Student: The target is the bacterial glycine cleavage system H protein: MNFPENLLYASSHEWAQVSGTEATVGITEYAQSELGDIIFVELPSAGKKVEAGKPFGSIEAVKTVSDLYAPFSGEITAVNEKLKDEPELINKDCYGGGWIVKIKISDMSAKDKLLPAKVYRESIAH

The starting minibinder is: SRLVDELERFVDRVLDRARREARRARTAEEYKRIGRELLRGYRRVKEILANLPDSYPKREKERILELLRRMMKLYRKIQRRVEELQ

Modelled complex:
Amino acid sequence: MNFPENLLYASSHEWAQVSGTEATVGITEYAQSELGDIIFVELPSAGKKVEAGKPFGSIEAVKTVSDLYAPFSGEITAVNEKLKDEPELINKDCYGGGWIVKIKISDMSAKDKLLPAKVYRESIAH
Amino acid sequence: SRLVDELERFVDRVLDRARREARRARTAEEYKRIGRELLRGYRRVKEILANLPDSYPKREKERILELLRRMMKLYRKIQRRVEELQ
């Protein structure tokens, strides 16, 4: 199971790739494997403000529905529009083409609550 | 499989009916009714897929999953019409 070392991880299983004040957000390989086949995602519009630790969208899979939690407070600057027609990109390429939103970060202090790959891997290692 | 072939025919009928009704619909309430009927069919198919055993052929499960995605794609179009008319 892959845990890219250049990402930060939420305990709710979102990953964040931070570049300057922008975060690209998706869900981990572990999360998509636990959800199974995804039918659709509910995503906000670009321009919407989000709050760290609060839901910003949801994923409906065959057996369950799960909220998506923002790893950072800020503003949604981009949404992966391909997921409207190809939600399986999250199952097939969760760290790449399966990215979900981009956030312009308003409070970098939330970074301290996110996990590096080693800690995240150990947290799900049961 | 016979099950999946029957589900395909069921979904085709549900989608065709929803499309015909949507072409004639003029009010948000009419679109809402079409959406409710579509969701009813969607939930039946989703429950069938969710209850299939893990050993069921993956290719057949993917056929059903595609049916669910087609139904949801139409449902989202209908919901946009509801929002436009409210």
């Amino acid at each position: 199971m892959n845990f890219p070392e250049n990402l930060l991880y939420a305990s709710s299983h979102e990953w964040a790739q931070v570049s300057g004040t922008e975060a690209t957000v998706g869900i981990t390989e572990y999360a998509q494997s636990e959800l199974g086949d995804i039918i659709f995602v509910e995503l906000p519009s670009a321009g919407k403000k989000v709050e760290a630790g609060k839901p910003f969208g949801s994923i409906e899979a065959v057996k369950t529905v799960s909220d998506l939690y923002a790893p950072f407070s800020g503003e949604i600057t981009a949404v992966n529009e391909k997921l409207k027609d190809e939600p399986e990109l999250i199952n097939k390429d969760c760290y790449g083409g399966g990215w979900i939103v981009k956030i312009k970060i308003s409070d970098m202090s939330a970074k301290d609550k996110l996990l590096p790959a080693k800690v995240y891997r150990e947290s799900i290692a049961h | 499989s016979r099950l999946v072939d029957e589900l395909e025919r069921f979904v085709d009928r549900v989608l065709d009916r929803a499309r015909r009704e949507a072409r004639r619909a003029r009010t948000a309430e009419e679109y809402k009714r079409i959406g409710r009927e579509l969701l009813r069919g969607y939930r039946r198919v989703k429950e069938i897929l969710a209850n299939l055993p893990d050993s069921y052929p993956k290719r057949e499960k993917e056929r059903i999953l595609e049916l669910l995605r087609r139904m949801m794609k139409l449902y989202r179009k209908i919901q946009r019409r509801v929002e436009e008319l409210q």

Tutor: All structures and binding outcomes here are computed predictions, not measurements.

Student: So if I introduce M71F/K73R/Y75F into the binder, does binding go down?

Tutor: Yes, it is predicted to drop. Lys73 originally forms a salt bridge with target Asp85, while Met71 and Tyr75 have no stable target contact. The variant has no reliable modelled position, so the cause is unclear. The starting design remains the incumbent.

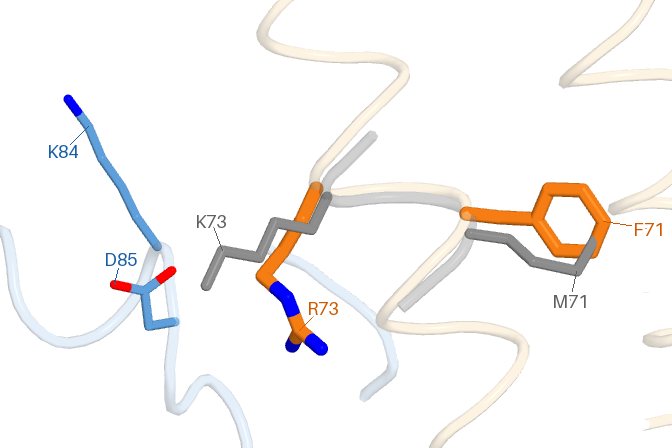
K73R and M71F near target Lys84 and Asp85, with old side chains gray, new ones orange and target residues blue. Throughout, dashed lines are the polar contacts of just the one model drawn; the text goes by what most predictions agree on, which may be fewer bonds.

Student: Good or bad for binding: Y42V/A50T/R69Y/M72W?

Tutor: Bad, by prediction. Tyr42 hydrogen-bonds to target Glu60, and Arg69 pairs with target Glu88. Valine lacks the hydroxyl and tyrosine lacks the charge, which may contribute, though the new arrangement is uncertain.

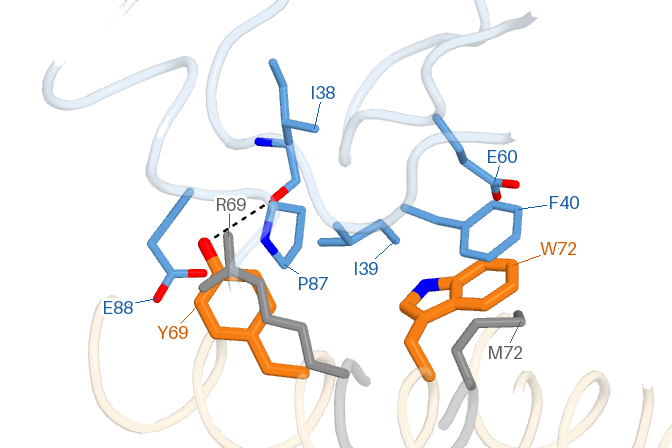
R69Y and M72W with target Ile39, Phe40, Glu60 and Glu88.

Student: Rate Y42F/K46L/K73R as positive, negative, or null for affinity.

Tutor: Negative, the prediction says. Target Glu60 normally meets both the Tyr42 hydroxyl and the Lys46 amine. Removing them could leave its charge unsatisfied, although no dependable complex emerges to show this.

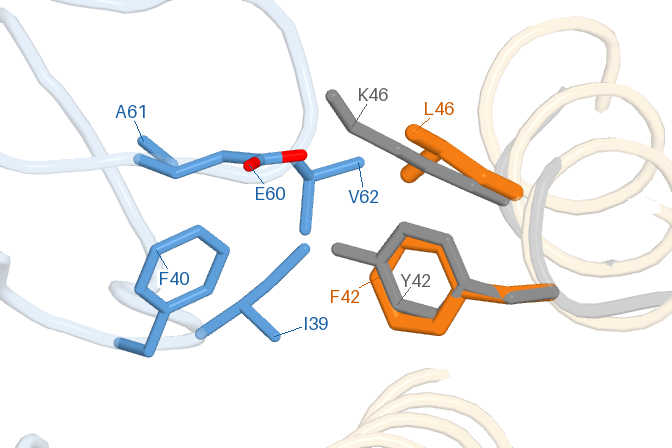
K46L and Y42F overlaid on the incumbent's pose, near target Ile39, Glu60 and Val62.

Student: Can L68F/M72W/K73Y be regarded as beneficial for engagement of the target?

Tutor: No, it is expected to be detrimental. Leu68 rests against target Ile39, and Met72 against target Phe40. The new contacts are unresolved, but these three bulky side chains together may crowd the patch, and Tyr73 cannot form a salt bridge with target Asp85.

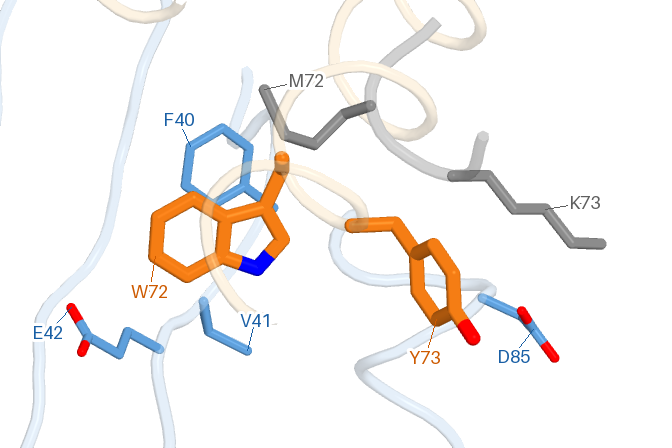
M72W and K73Y with target Phe40, Glu42 and Asp85.

Student: Comment on whether K46R/A50E/L68F/R69M favours or disfavours binding.

Tutor: It strongly disfavours predicted binding and yields no trustworthy placement. Arg69 hydrogen-bonds to the backbone of target Ile38 besides pairing with target Glu88. Methionine's side chain can do neither, though the other changes may share the blame.

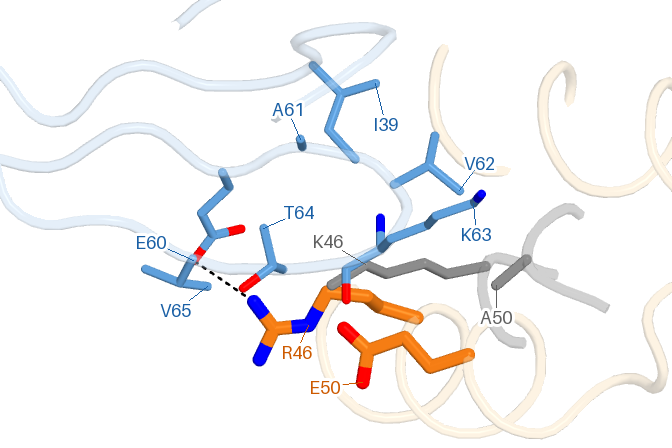
K46R and A50E with target Glu60, Val62 and Lys63.

Student: I only have budget for variants that improve binding. Does L68K/R69K/R76L qualify?

Tutor: It doesn't; computed binding falls sharply. Lys68 puts a charge where leucine meets hydrophobic target Ile39. That could be costly, but the geometry is uncertain and the changes cannot be separated.

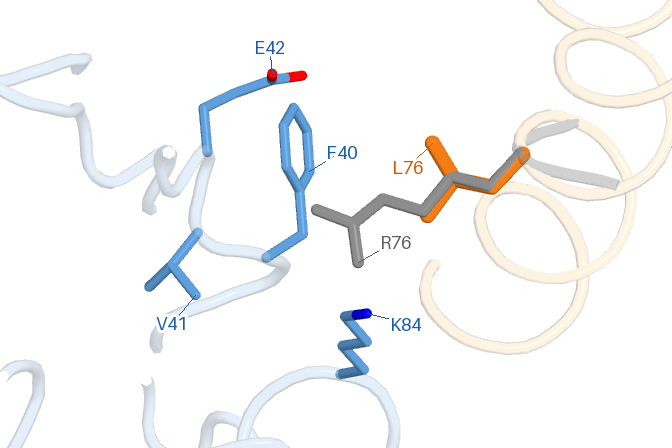
R76L overlaid on the incumbent's pose, near target Phe40, Val41 and Glu42.

Student: So if I introduce A50W/M72W/K73H, does binding go down?

Tutor: Yes, modelled binding drops, with no clear docking position. Ala50 only grazes target Val62 and Lys63. The tryptophans may be too bulky, and mostly neutral histidine is probably a poorer partner than lysine for target Asp85.

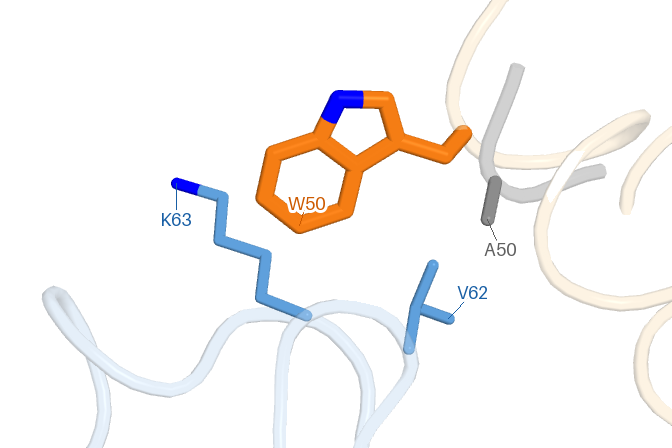
A50W with target Val62 and Lys63.

Student: Good or bad for binding: K46R/L49W/R69W?

Tutor: Very bad, as modelled. Leu49 lies against target Val62, and Arg69 against target Ile39 and Pro87. Tryptophans might fit neither spot, and the charge facing target Glu88 disappears. Where the new side chains settle is unclear.

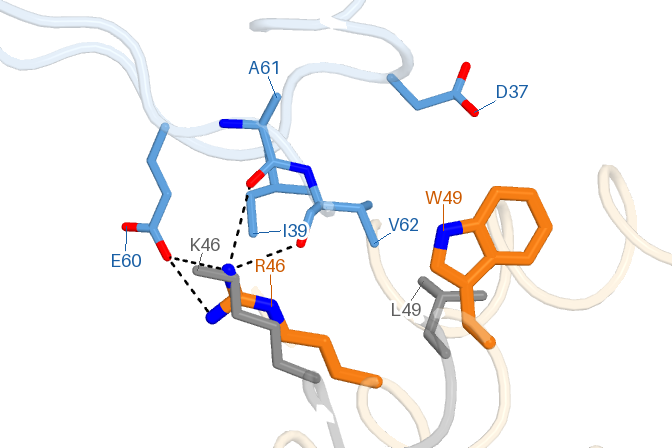
K46R and L49W with target Ile39, Glu60 and Val62.

Student: Rate R43Y/D54K/E62R as positive, negative, or null for affinity.

Tutor: Negative, by prediction. None of the original residues consistently touches the target, and the variant cannot be placed reliably, so contacts don't explain it.

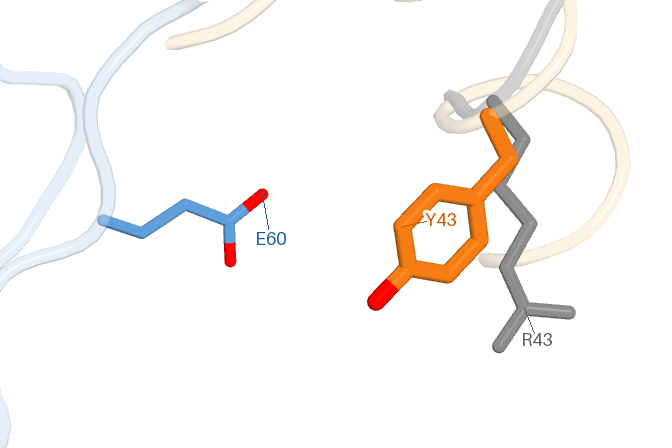
R43Y with target Glu60.

Student: Can R76S be regarded as beneficial for engagement?

Tutor: No, it is predicted to be inconsequential. Arg76 leans on target Phe40 and hydrogen-bonds to the backbone of target Val41. Serine keeps neither contact, suggesting they are dispensable here. The starting design is still the incumbent.

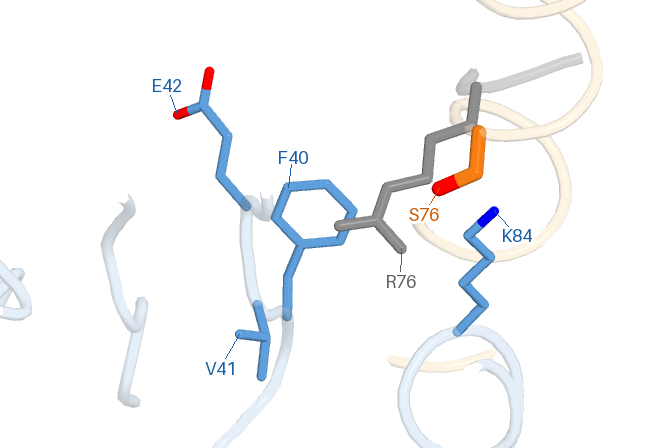
R76S with target Phe40, Val41 and Glu42.

Student: Comment on whether A28S/L65R/E66R favours or disfavours binding.

Tutor: It strongly disfavours predicted binding. Leu65 rests against target Asp37, while Ala28 and Glu66 make no lasting contact. Arginine might seem suited to an aspartate, but no reliable complex emerges, and the contacts leave the loss unexplained.

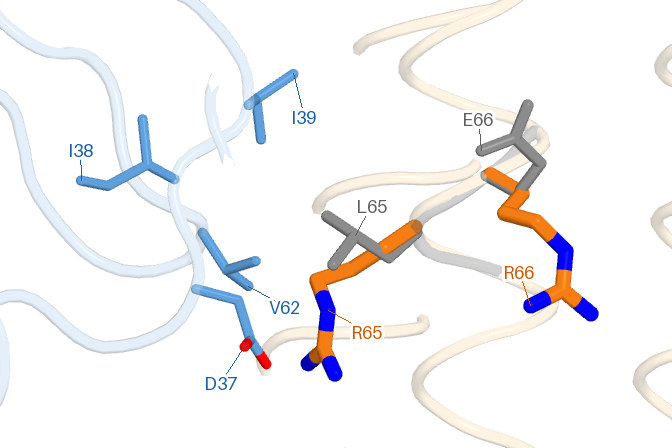
L65R and E66R overlaid on the incumbent's pose, near target Asp37, Ile38 and Ile39.

Student: With budget only for improvements, does M72F qualify?

Tutor: It qualifies; predicted binding rises sharply, and it becomes the incumbent. Met72, in the binder's third helix, contacts only target Phe40, whereas phenylalanine also reaches target Ile39 and Glu60. Its flat, rigid ring plausibly fills this patch better than a flexible chain. Meanwhile, binder Arg76 trades its backbone hydrogen bond for a salt bridge with target Glu42, and binder Lys46 stops packing against target Ile39.

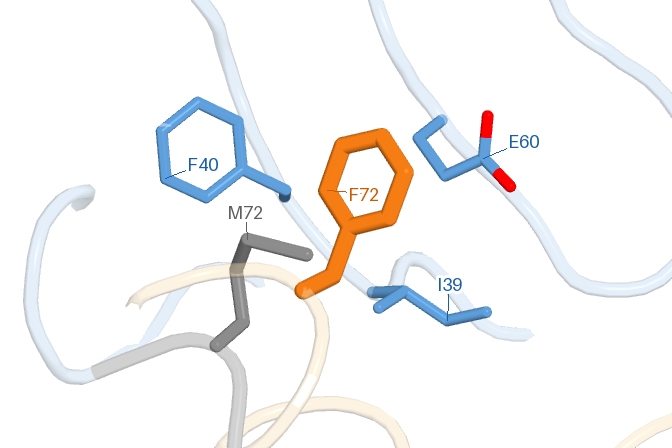
M72F with target Ile39, Phe40 and Glu60.

Student: So if I introduce E21Q/E37R/F72L, does binding go down?

Tutor: Yes, expected binding falls far below the incumbent's. The binder docks differently, and Leu72 keeps none of the ring's contacts. Binder Gln21 now grazes target Phe40, and binder Arg37 meets that residue and the backbone of target Lys84, apparently without compensating.

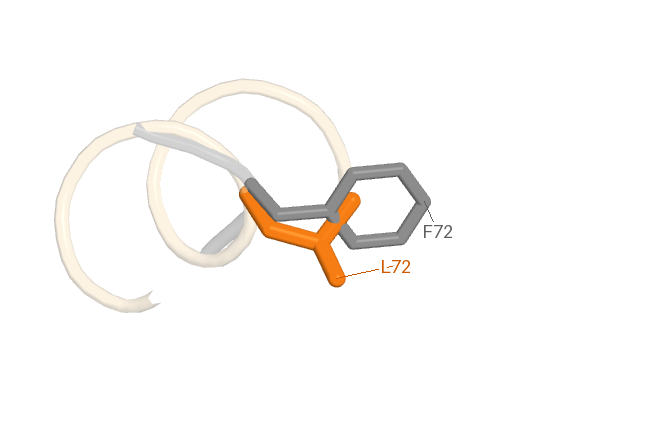
F72L, with the old binder overlaid on the new pose and no target residue close enough to draw.

Student: Good or bad for binding: R17E/A50V/R69K?

Tutor: Good, as computed, making this the incumbent. Val50 brushes target Val62, and Glu17 has no steady contact. Lys69 keeps the salt bridge to target Glu88 but loses the hydrogen bond to target Ile38, while binder Phe72 slips off target Ile39. These contacts don't readily explain the gain.

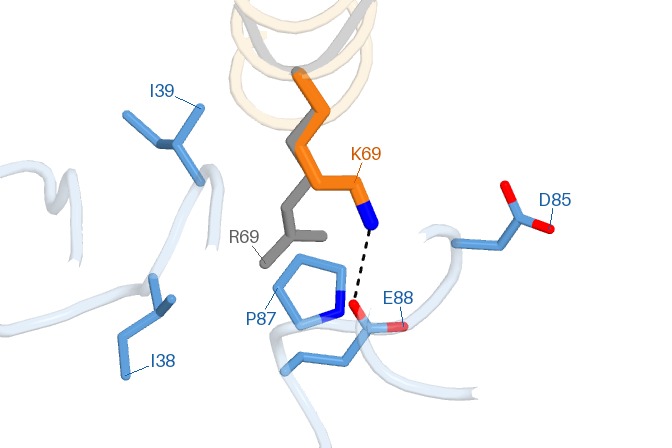
R69K with target Ile38, Ile39, Pro87 and Glu88.

Student: Rate R44K/R59E/K61R/K69R as positive, negative, or null for affinity.

Tutor: Positive, by prediction, and it becomes the incumbent. Arg61 forms a salt bridge with target Asp37 that lysine does not. Restored Arg69 regains the backbone of target Ile38, and binder Phe72 again meets target Ile39. Positions 44 and 59 stay out of steady contact. Arginine's reach and broad hydrogen-bonding group may help, though no change is isolated.

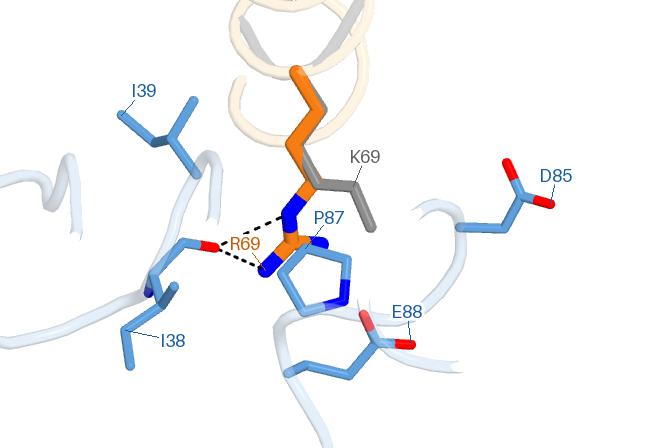
K69R with target Ile38, Ile39, Pro87 and Glu88.

Student: Can F72M be regarded as beneficial?

Tutor: No, it is predicted to be strongly detrimental. Methionine keeps target Phe40 but loses target Ile39 and Glu60, and binder Arg80 loses its salt bridge with target Glu42. New packing by binder Leu49 and Arg69 seemingly cannot replace the ring.

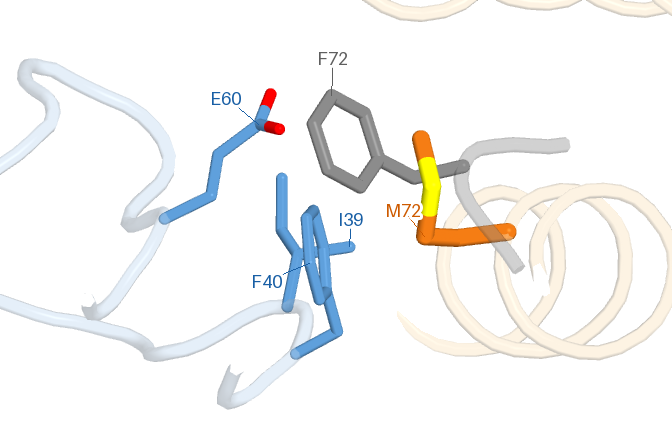
F72M with target Ile39, Phe40 and Glu60.

Student: Comment on whether K32I favours or disfavours binding.

Tutor: It does neither, as modelled, so the incumbent stays. Neither side chain engages the target from this spot in the second helix.

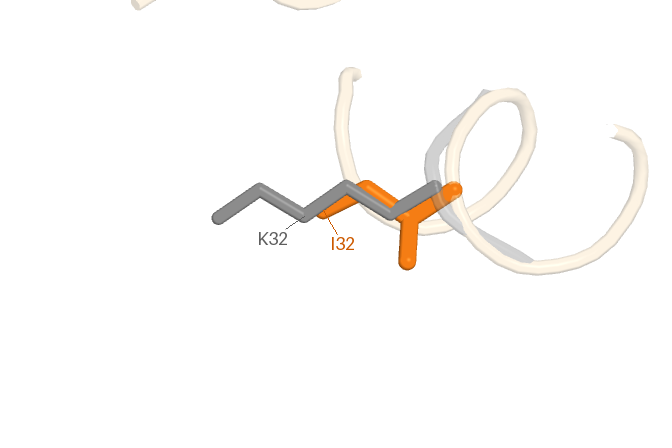
K32I, with no target residue close enough to draw.

Student: My budget only covers variants that improve binding. Does F72L qualify?

Tutor: It doesn't; predicted binding drops steeply, leaving no dependable placement. Leucine is hydrophobic too, so the target's Ile39, Phe40 and Glu60 patch probably needs the ring's size and shape.

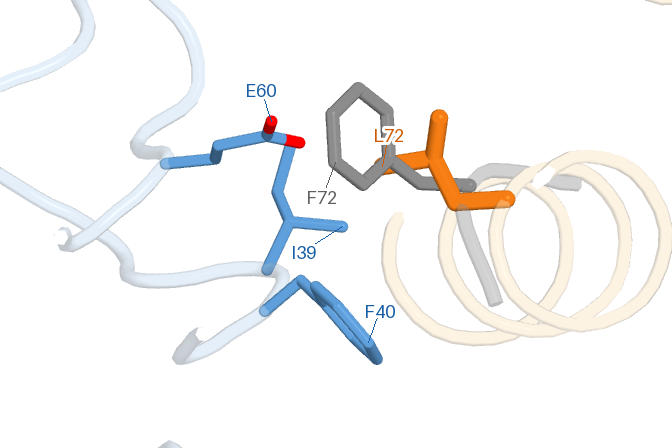
F72L with target Ile39, Phe40 and Glu60.

Student: Which design is best overall?

Tutor: The one carrying R17E/R44K/A50V/R59E/K61R/M72F, predicted to bind far better than the start, with a confidently modelled interface: SRLVDELERFVDRVLDEARREARRARTAEEYKRIGRELLRGYRKVKEILVNLPDSYPKEERERILELLRRMFKLYRKIQRRVEELQ

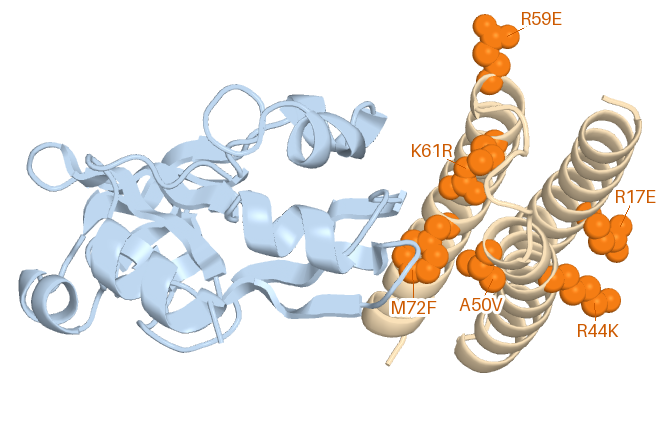
The final complex, with the target pale blue, the binder pale orange and side chains that differ from the start as orange spheres.

Student: What does this target want from a binder?

Tutor: The predictions favour a hydrophobic centre edged with positive charge. The clearest preference is phenylalanine at binder position 72, against target Ile39, Phe40 and Glu60, with binder Leu68 and Tyr42 also covering Ile39. Around it, the binder's Tyr42 and Lys46 meet target Glu60, Arg61 and Leu65 meet target Asp37, Arg69 pairs with target Glu88, and Lys73 with target Asp85. Support for these is less direct, since they change only in groups, and lysine also appears workable at 69. Arg76 and Arg80 pair with target Glu42, though Arg76 seems dispensable in the starting design.

The predictions argue against methionine or leucine at 72. More tentatively, they discourage removing the positive charge at 69, stripping target Glu60 of its polar partners, putting a charge at 65 or 68, and crowding the interface with tryptophans.